# Replacements in a nanobody against a phage tail assembly chaperone

The surface this nanobody covers is a patch of helices and loops, where nonpolar and aromatic side chains lie among several acidic residues and an arginine. It belongs to a phage tail assembly chaperone protein (E, or 41 or 14) from bacteria, possibly a single domain of it.

Target sequence: MAYQIEVKQIKPFPVAEFEVTVSGKTQTTHIVSLEESYFKKLTEGRITAEKLVYLSFEFLLDREPNTSILKRFNLREINHYFPEYENEIVTMF

Starting nanobody: EVQLQASGGGFVQPGGSLRLSCAASGSISSIALVGWFRQAPGKEREFVSAILLRTSSYSYYADSVKGRFTISRDNSKNTVYLQMNSLRAEDTATYYCAPFYPFGPASVHKYWGQGTQVTVSS

Here is the predicted structure of the unmutated complex.
């Protein structure tokens, strides 16, 4: 299934929020919070915060349809459910 | 529409082994994660194991089964197996396989097919 992912930052750091719109068979919208400390730890400045959120949705959509993904979550929660996330996502930069 | 059917249950003594099968009724290309779950009488259904059916394959295990159970898929990628070793009485349950959506609300897991009974008793 091919998805279109649109990411829009709606609140600035230190706890940024992003509105993520995923278009597939159905359209869903998700609110993602991202702490500046987690962003810097994970990316070490190699990509933008919007790109990290975009890639994180590519990671999630490889595993679940958009209709099953939580509507509101903190980005650090992904690694709790998918322990490989932090190692995999850095390969996608 | 792809449906998943669990089979291969049976009666086994403690310390024994069984292999369960999860067969898809059609193409599983729309299912990325297949999970095994179990439910003993009077208890809540619990997660056992899952496998990511992508080129980069990952396996996931509940703490209670790590080191004893192994999830795998065949070369056709249309059947998922759960190899259960060192079985204990507490592994007695009905086992189900289903698409697995861990990063979602619990309500997405409301439809289950028939399970296969595993009974571990001396």
């Amino acid at each position: 299934m091919a998805y279109q992912i649109e990411v829009k930052q709606i609140k600035p750091f230190p706890v940024a929020e992003f509105e993520v719109t995923v278009s597939g068979k159905t359209q869903t919208t998700h609110i993602v919070s991202l702490e500046e400390s987690y962003f810097k730890k994970l990316t070490e400045g190699r990509i933008t915060a919007e790109k990290l959120v975009y890639l994180s949705f590519e990671f999630l959509l490889d595993r679940e349809p958009n209709t099953s993904i939580l509507k509101r979550f903190n980005l650090r929660e992904i690694n709790h459910y998918f322990p490989e996330y932090e190692n995999e996502i850095v390969t996608m930069f | 529409e792809v449906q998943l059917q669990a089979s291969g249950g049976g009666f086994v003594q403690p310390g024994g082994s069984l292999r369960l099968s999860c067969a898809a009724s059609g193409s599983i290309s729309s299912i990325a994660l297949v999970g095994w779950f179990r439910q003993a009488p009077g208890k809540e259904r619990e997660f056992v194991s899952a496998i990511l059916l992508r080129t980069s394959s990952y396996s996931y295990y509940a703490d209670s089964v790590k080191g004893r159970f192994t999830i795998s898929r065949d070369n056709s990628k249309n059947t998922v197996y759960l190899q259960m070793n060192s079985l204990r009485a507490e592994d007695t349950a009905t086992y189900y396989c289903a698409p697995f959506y861990p990063f979602g609300p619990a309500s997405v897991h409301k439809y289950w097919g028939q399970g296969t009974q595993v009974t571990v008793s001396s």

All structures and outcomes here are model predictions, and none comes from an experiment. Numbering runs sequentially along each chain, without an antibody numbering scheme.

At the start, the binder's CDR1 lies against target R63 and F82, while its CDR2 reaches D62, E84 and E88. CDR3 meets the target's E64 to L70 stretch and a pocket bordered by L60, F73 and Y81. Each design makes one replacement in the binder, applied to the best design so far.

## L to E at position 33

Q: Would L to E at position 33 change predicted binding relative to the starting design?

A: Yes, it is predicted to bind much more weakly. L33, in CDR1, rests against target R63 and F82, and with glutamate the model cannot place the binder reliably. Pairing with R63 might seem attractive, but a carboxylate probably makes a poor substitute for leucine beside the F82 ring.

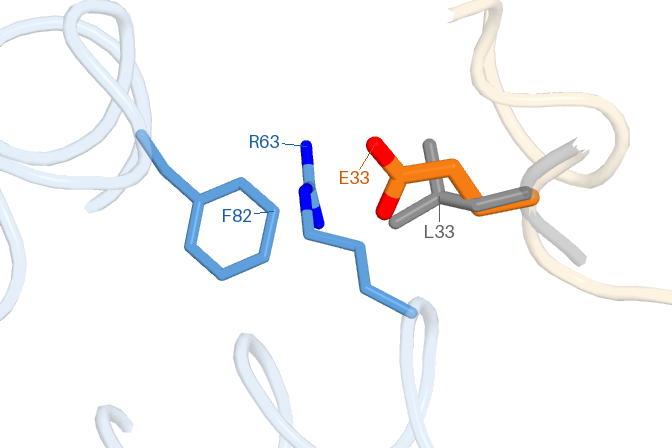
L to E at position 33 near target R63 and F82, with the variant laid onto the earlier pose, the old side chain gray, the new one orange and target residues blue. These views use one predicted model apiece and draw its polar contacts as dashes; the discussion ignores those that don't recur across predictions.

## G to F at position 104

Q: Is G to F at position 104 predicted to enhance affinity, reduce it or leave it alone?

A: It is predicted to reduce affinity sharply. G104, in CDR3, only grazes target E64, S68 and L70, and the phenylalanine variant has no dependable binding geometry. The ring may not fit, or the loop may need backbone angles that glycine adopts most easily.

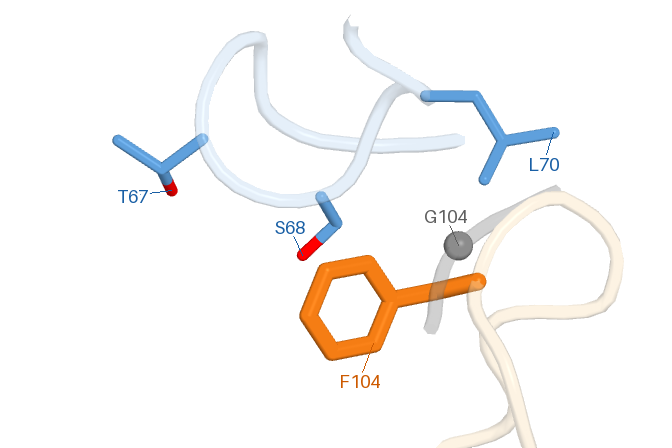
G to F at position 104, with target T67, S68 and L70.

## L to V at position 33

Q: Is L to V at position 33 worth synthesizing if the goal is tighter binding?

A: No, it is expected to bind far worse. The binder's placement again becomes uncertain. Valine is nonpolar but shorter and branched next to the backbone, which suggests that meeting target R63 and F82 takes leucine's reach and shape as well as its hydrophobicity.

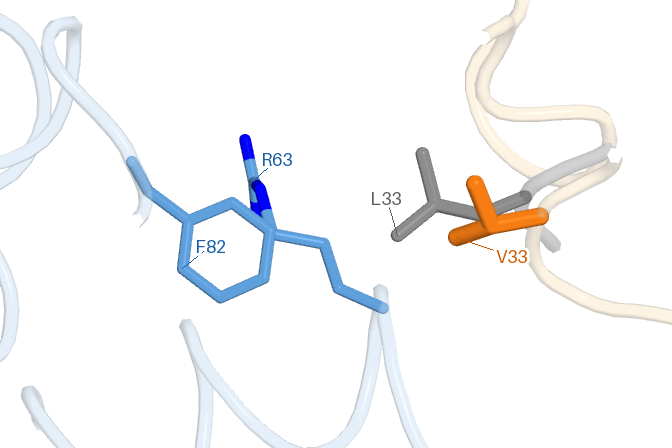
L to V at position 33, with target R63 and F82.

## L to D at position 33

Q: Should L to D at position 33 count as a predicted gain of binding?

A: No, it brings a large predicted loss, and no trustworthy complex emerges. Aspartate branches like leucine but is charged. Taken with glutamate and valine, it implies that the spot beside target R63 and F82 needs both the right size and a nonpolar surface.

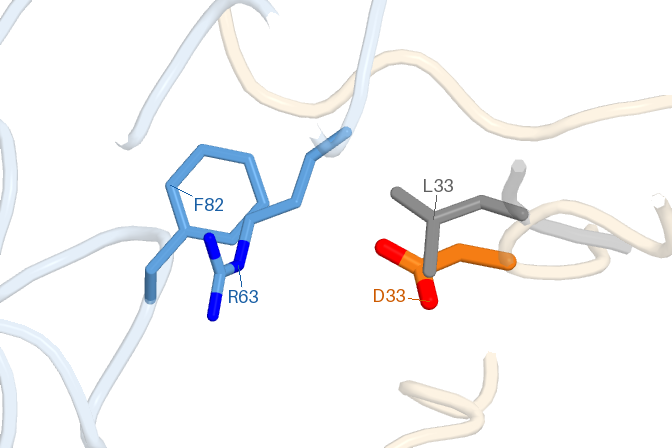
L to D at position 33, with target R63 and F82.

## L to R at position 52

Q: Might L to R at position 52 make this a weaker binder in the model?

A: Yes, predicted binding is weaker. L52, in CDR2, touches target R63. Arginine keeps that contact and forms salt bridges with target E84 and E88, but brings its positive charge close to that of R63. Binder R54 also loses its contact with target D62, including a salt bridge and a backbone hydrogen bond, while binder T55 gains a hydrogen bond there. Repulsion and this rearrangement plausibly outweigh the new ion pairs.

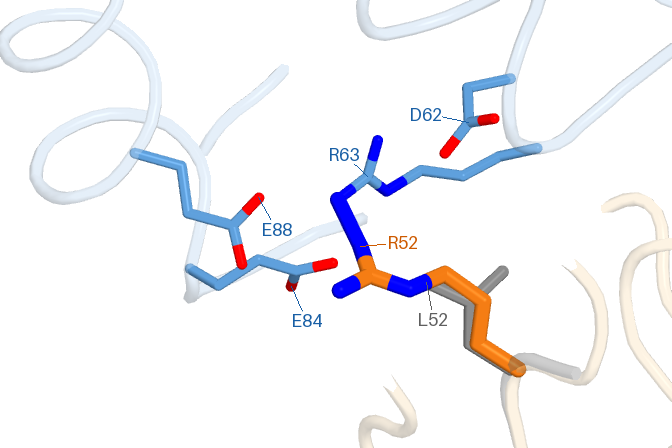
L to R at position 52, with target D62, R63, E84 and E88.

## G to L at position 104

Q: Would one expect G to L at position 104 to bind less well than the best design so far?

A: Yes, weaker binding is expected, though the drop is smaller than with phenylalanine. Glycine's light contacts with target E64, S68 and L70 give way to an unresolved binding mode. Both results fit a turn with little tolerance for bulky side chains.

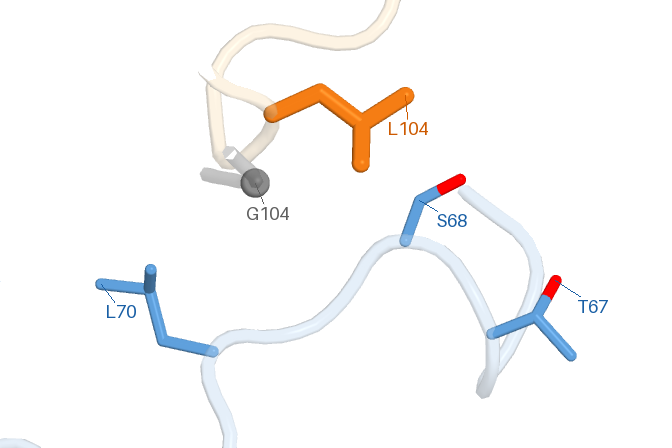
G to L at position 104, with target T67, S68 and L70.

## P to M at position 102

Q: Would P to M at position 102 alter how the binder is predicted to hold the target?

A: Yes, the predicted hold is much weaker. P102, in CDR3, nestles against target E64, Y81 and F82, and with methionine the model settles on no convincing arrangement. Proline suits aromatic neighbours and stiffens the backbone, so a flexible side chain may sacrifice both fit and loop shape.

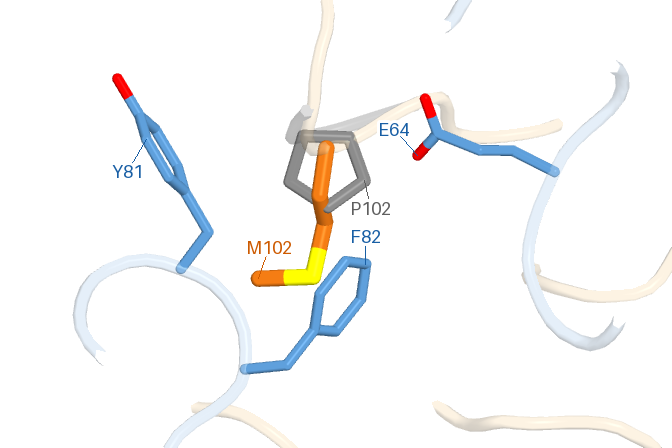
P to M at position 102, with target E64, Y81 and F82.

## F to Y at position 103

Q: Does the model class F to Y at position 103 as affinity-enhancing, affinity-reducing or neutral?

A: Strongly affinity-reducing, by prediction. F103, in CDR3, sits among target L60, I69, L70, F73, E77, I78 and Y81, and its backbone hydrogen-bonds to E64 and the L70 backbone. The tyrosine variant cannot be positioned with confidence. This largely nonpolar pocket probably lacks room or a partner for the added hydroxyl.

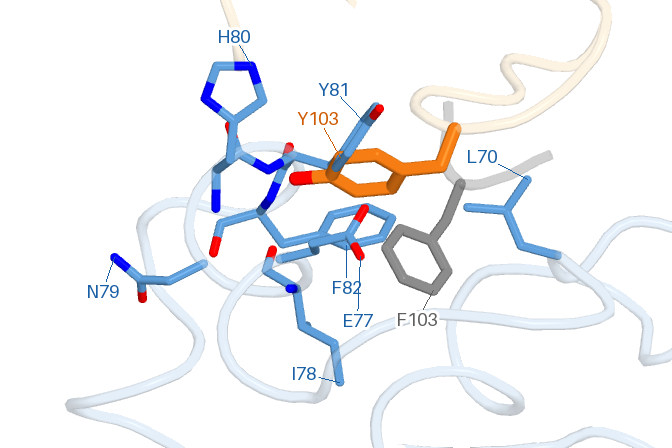
F to Y at position 103, with the variant laid onto the earlier pose and target L70, E77, I78, N79, H80, Y81 and F82 drawn.

## Y to V at position 101

Q: For tighter binding, is Y to V at position 101 worth making?

A: No, its predicted binding is far worse. Y101, in CDR3, lies across target E64, P65 and S68, and valine leaves the complex poorly defined. A broad ring can cover this loop and its proline, whereas valine is probably too small.

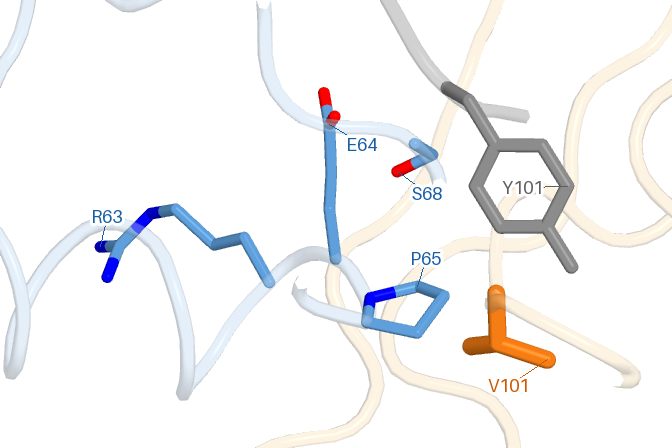
Y to V at position 101, with the variant laid onto the earlier pose and target R63, E64, P65 and S68 drawn.

## Y to F at position 58

Q: Is Y to F at position 58 a gain-of-binding variant in the model?

A: No, it is predicted to be about neutral, and it is not carried forward. Y58, in CDR2, leans on target E84 and E88 and hydrogen-bonds to E88. Phenylalanine keeps the contacts but loses the bond, which therefore seems to contribute little, perhaps because water can serve the glutamate equally well.

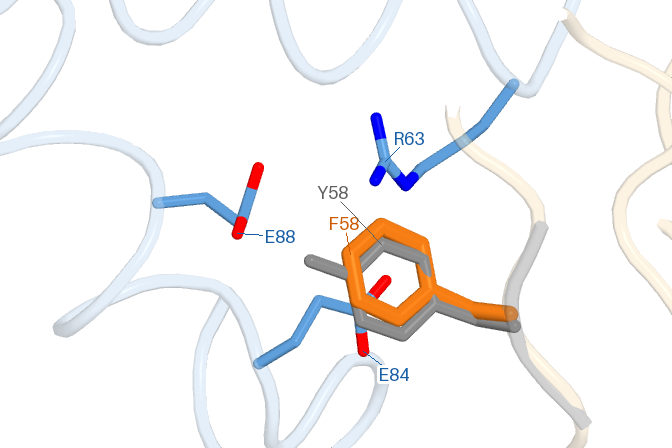
Y to F at position 58, with target R63, E84 and E88.

## L to N at position 52

Q: Does L to N at position 52 weaken predicted binding?

A: No, predicted binding is stronger, and this becomes the best design so far. Leucine's contact with target R63 is exchanged for a hydrogen bond from asparagine to target E84. Nearby, binder R54 settles against R63, and binder Y58 leaves E88 for P83. Binder Y60 loses touch with F82 but hydrogen-bonds to the target's Y81 backbone. A short, neutral amide apparently engages E84 without the repulsion arginine brings, though the neighbouring shifts may also contribute.

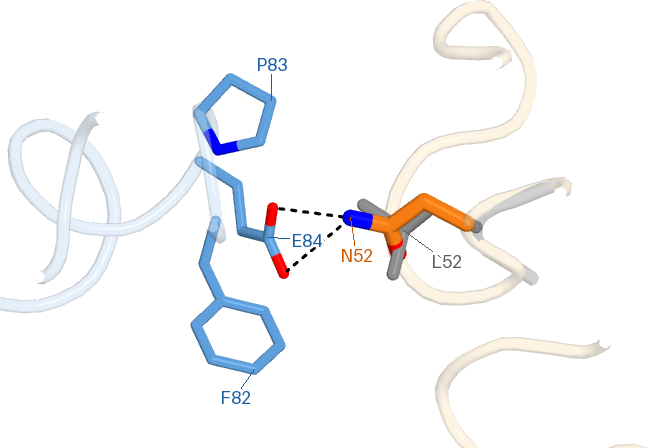
L to N at position 52, with the old binder laid onto the new pose and target F82, P83 and E84 drawn.

## A to S at position 32

Q: Would one anticipate poorer binding from A to S at position 32 than from the best design so far, which carries N52?

A: Yes, much poorer binding is anticipated. Alanine and serine at this CDR1 position both touch target R63, so the contacts do not explain the drop. One possibility is that the hydroxyl loses its water without finding a partner.

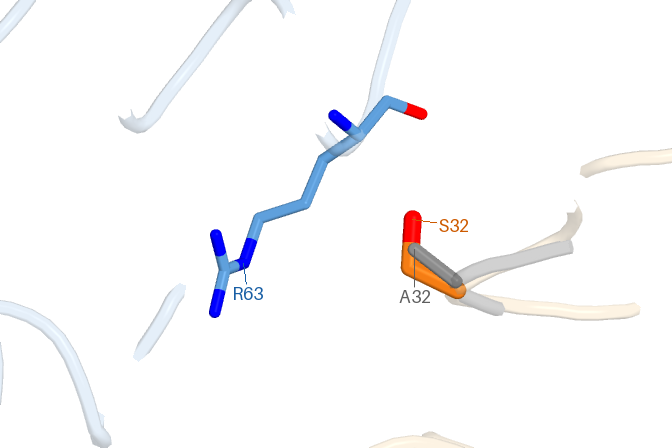
A to S at position 32, with target R63.

## Y to V at position 58

Q: Would Y to V at position 58 bind any differently from the best design so far?

A: Yes, it is predicted to bind more strongly, so V58 joins N52 in the best design so far. Valine keeps tyrosine's contact with target P83. Elsewhere, binder V108 comes against target S68, and binder R54 loses its hydrogen bond to the D62 backbone. These changes do not clearly account for the gain, but a compact nonpolar group seems sufficient beside P83.

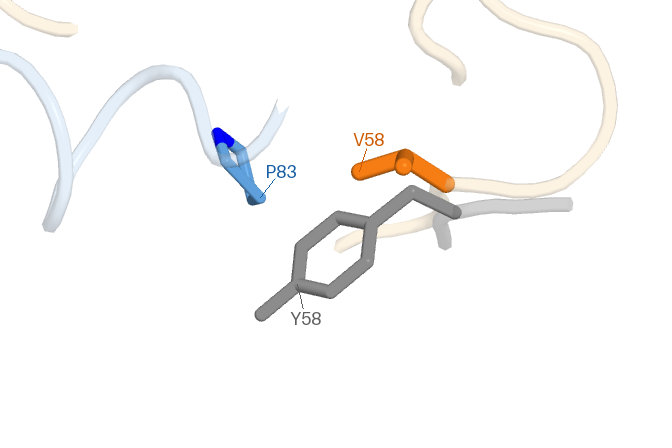
Y to V at position 58, with target P83.

## V to A at position 108

Q: Is V to A at position 108 expected to raise affinity, lower it or be neutral?

A: It is essentially neutral in the prediction, so valine stays. Both side chains touch target S68 from CDR3, suggesting that valine's extra bulk adds little here.

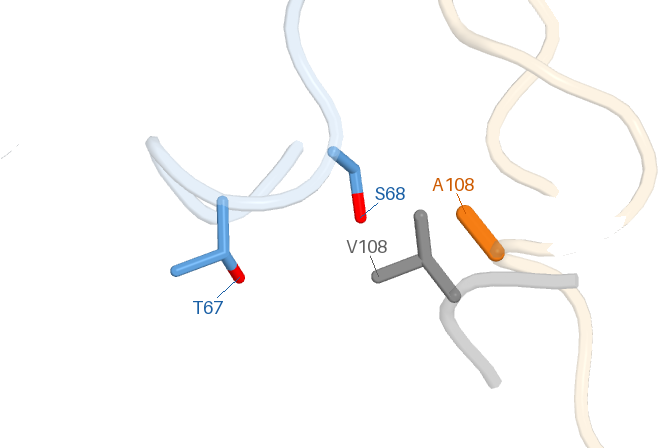
V to A at position 108, with target T67 and S68.

## F to L at position 103

Q: Would F to L at position 103 be worth synthesizing in pursuit of tighter binding?

A: No, it is predicted to bind much worse. Leucine preserves the backbone hydrogen bonds to target E64 and L70 and still touches L60, F73 and Y81. However, it loses phenylalanine's snug contact with I69, L70, E77, I78 and F82, and binder R54 parts from target R63. Leucine appears to underfill a pocket that also seems unable to accept tyrosine.

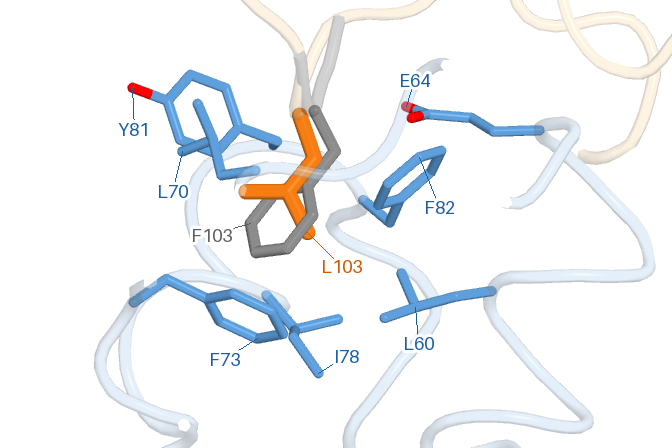
F to L at position 103, with target L60, E64, L70, F73, I78, Y81 and F82.

## P to S at position 105

Q: Should P to S at position 105 be considered a gain in predicted binding?

A: No, it is a large predicted loss. Either residue at this CDR3 position only brushes target S68, and the differences appear farther away. Binder N52 loses its hydrogen bond to target E84, R54 leaves R63, and V58 leaves P83, while binder Y60 regains contact with F82 and a hydrogen bond to E84. Proline may brace CDR3 and thereby set how the whole nanobody sits.

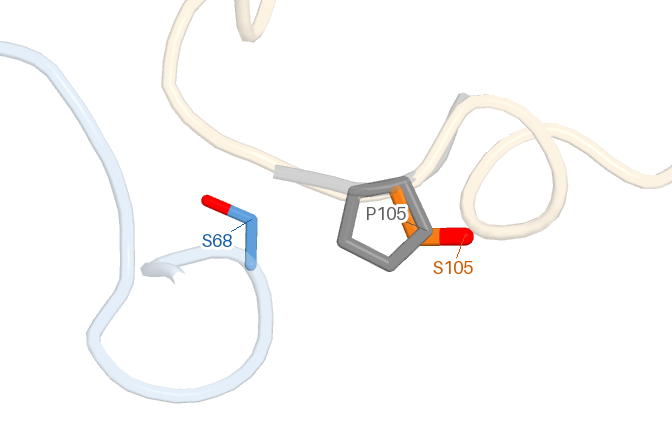
P to S at position 105, with target S68.

## The resulting design

The best design overall combines L to N at position 52 with Y to V at position 58. It is predicted to bind far better than the start, although its modelled interface is only moderately confident.

Final nanobody: EVQLQASGGGFVQPGGSLRLSCAASGSISSIALVGWFRQAPGKEREFVSAINLRTSSVSYYADSVKGRFTISRDNSKNTVYLQMNSLRAEDTATYYCAPFYPFGPASVHKYWGQGTQVTVSS

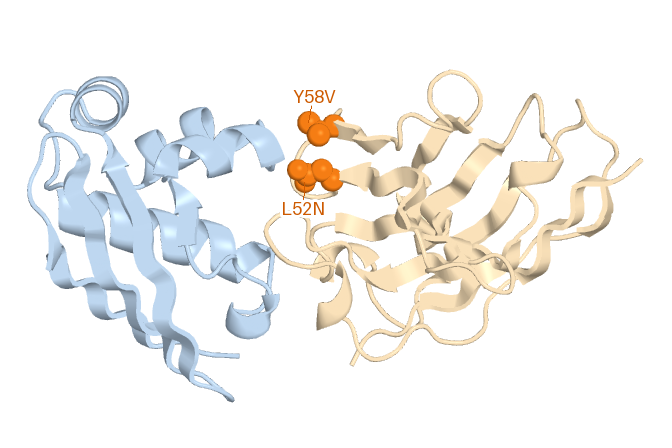
The whole final complex, with the target pale blue, the binder pale orange and the side chains that differ from the start as orange spheres.

## What this target wants from a binder

The predictions favor an interface built around CDR3. Binder F103 fills the pocket lined by target L60, I69, L70, F73, I78, Y81 and F82, and neither tyrosine nor leucine substitutes for it. Around it, they favor the broad ring of Y101 over target P65, P102 against target Y81 and F82, and G104 and P105, probably for loop shape. Position 108 accepts valine or alanine.

In CDR1, the predictions favor small, nonpolar A32 against target R63 and leucine at position 33 against R63 and F82. In CDR2, they favor a neutral hydrogen-bond donor at position 52 for target E84 and, alongside it, a compact nonpolar residue at position 58 for P83. Binder R54 pairs with target D62, and framework Y60 bonds to the Y81 backbone, though neither is tested by replacement.

The predictions argue against acidic or shorter residues at binder position 33, a hydroxyl at 32, positive charge at 52, bulk at 104, and giving up either CDR3 proline.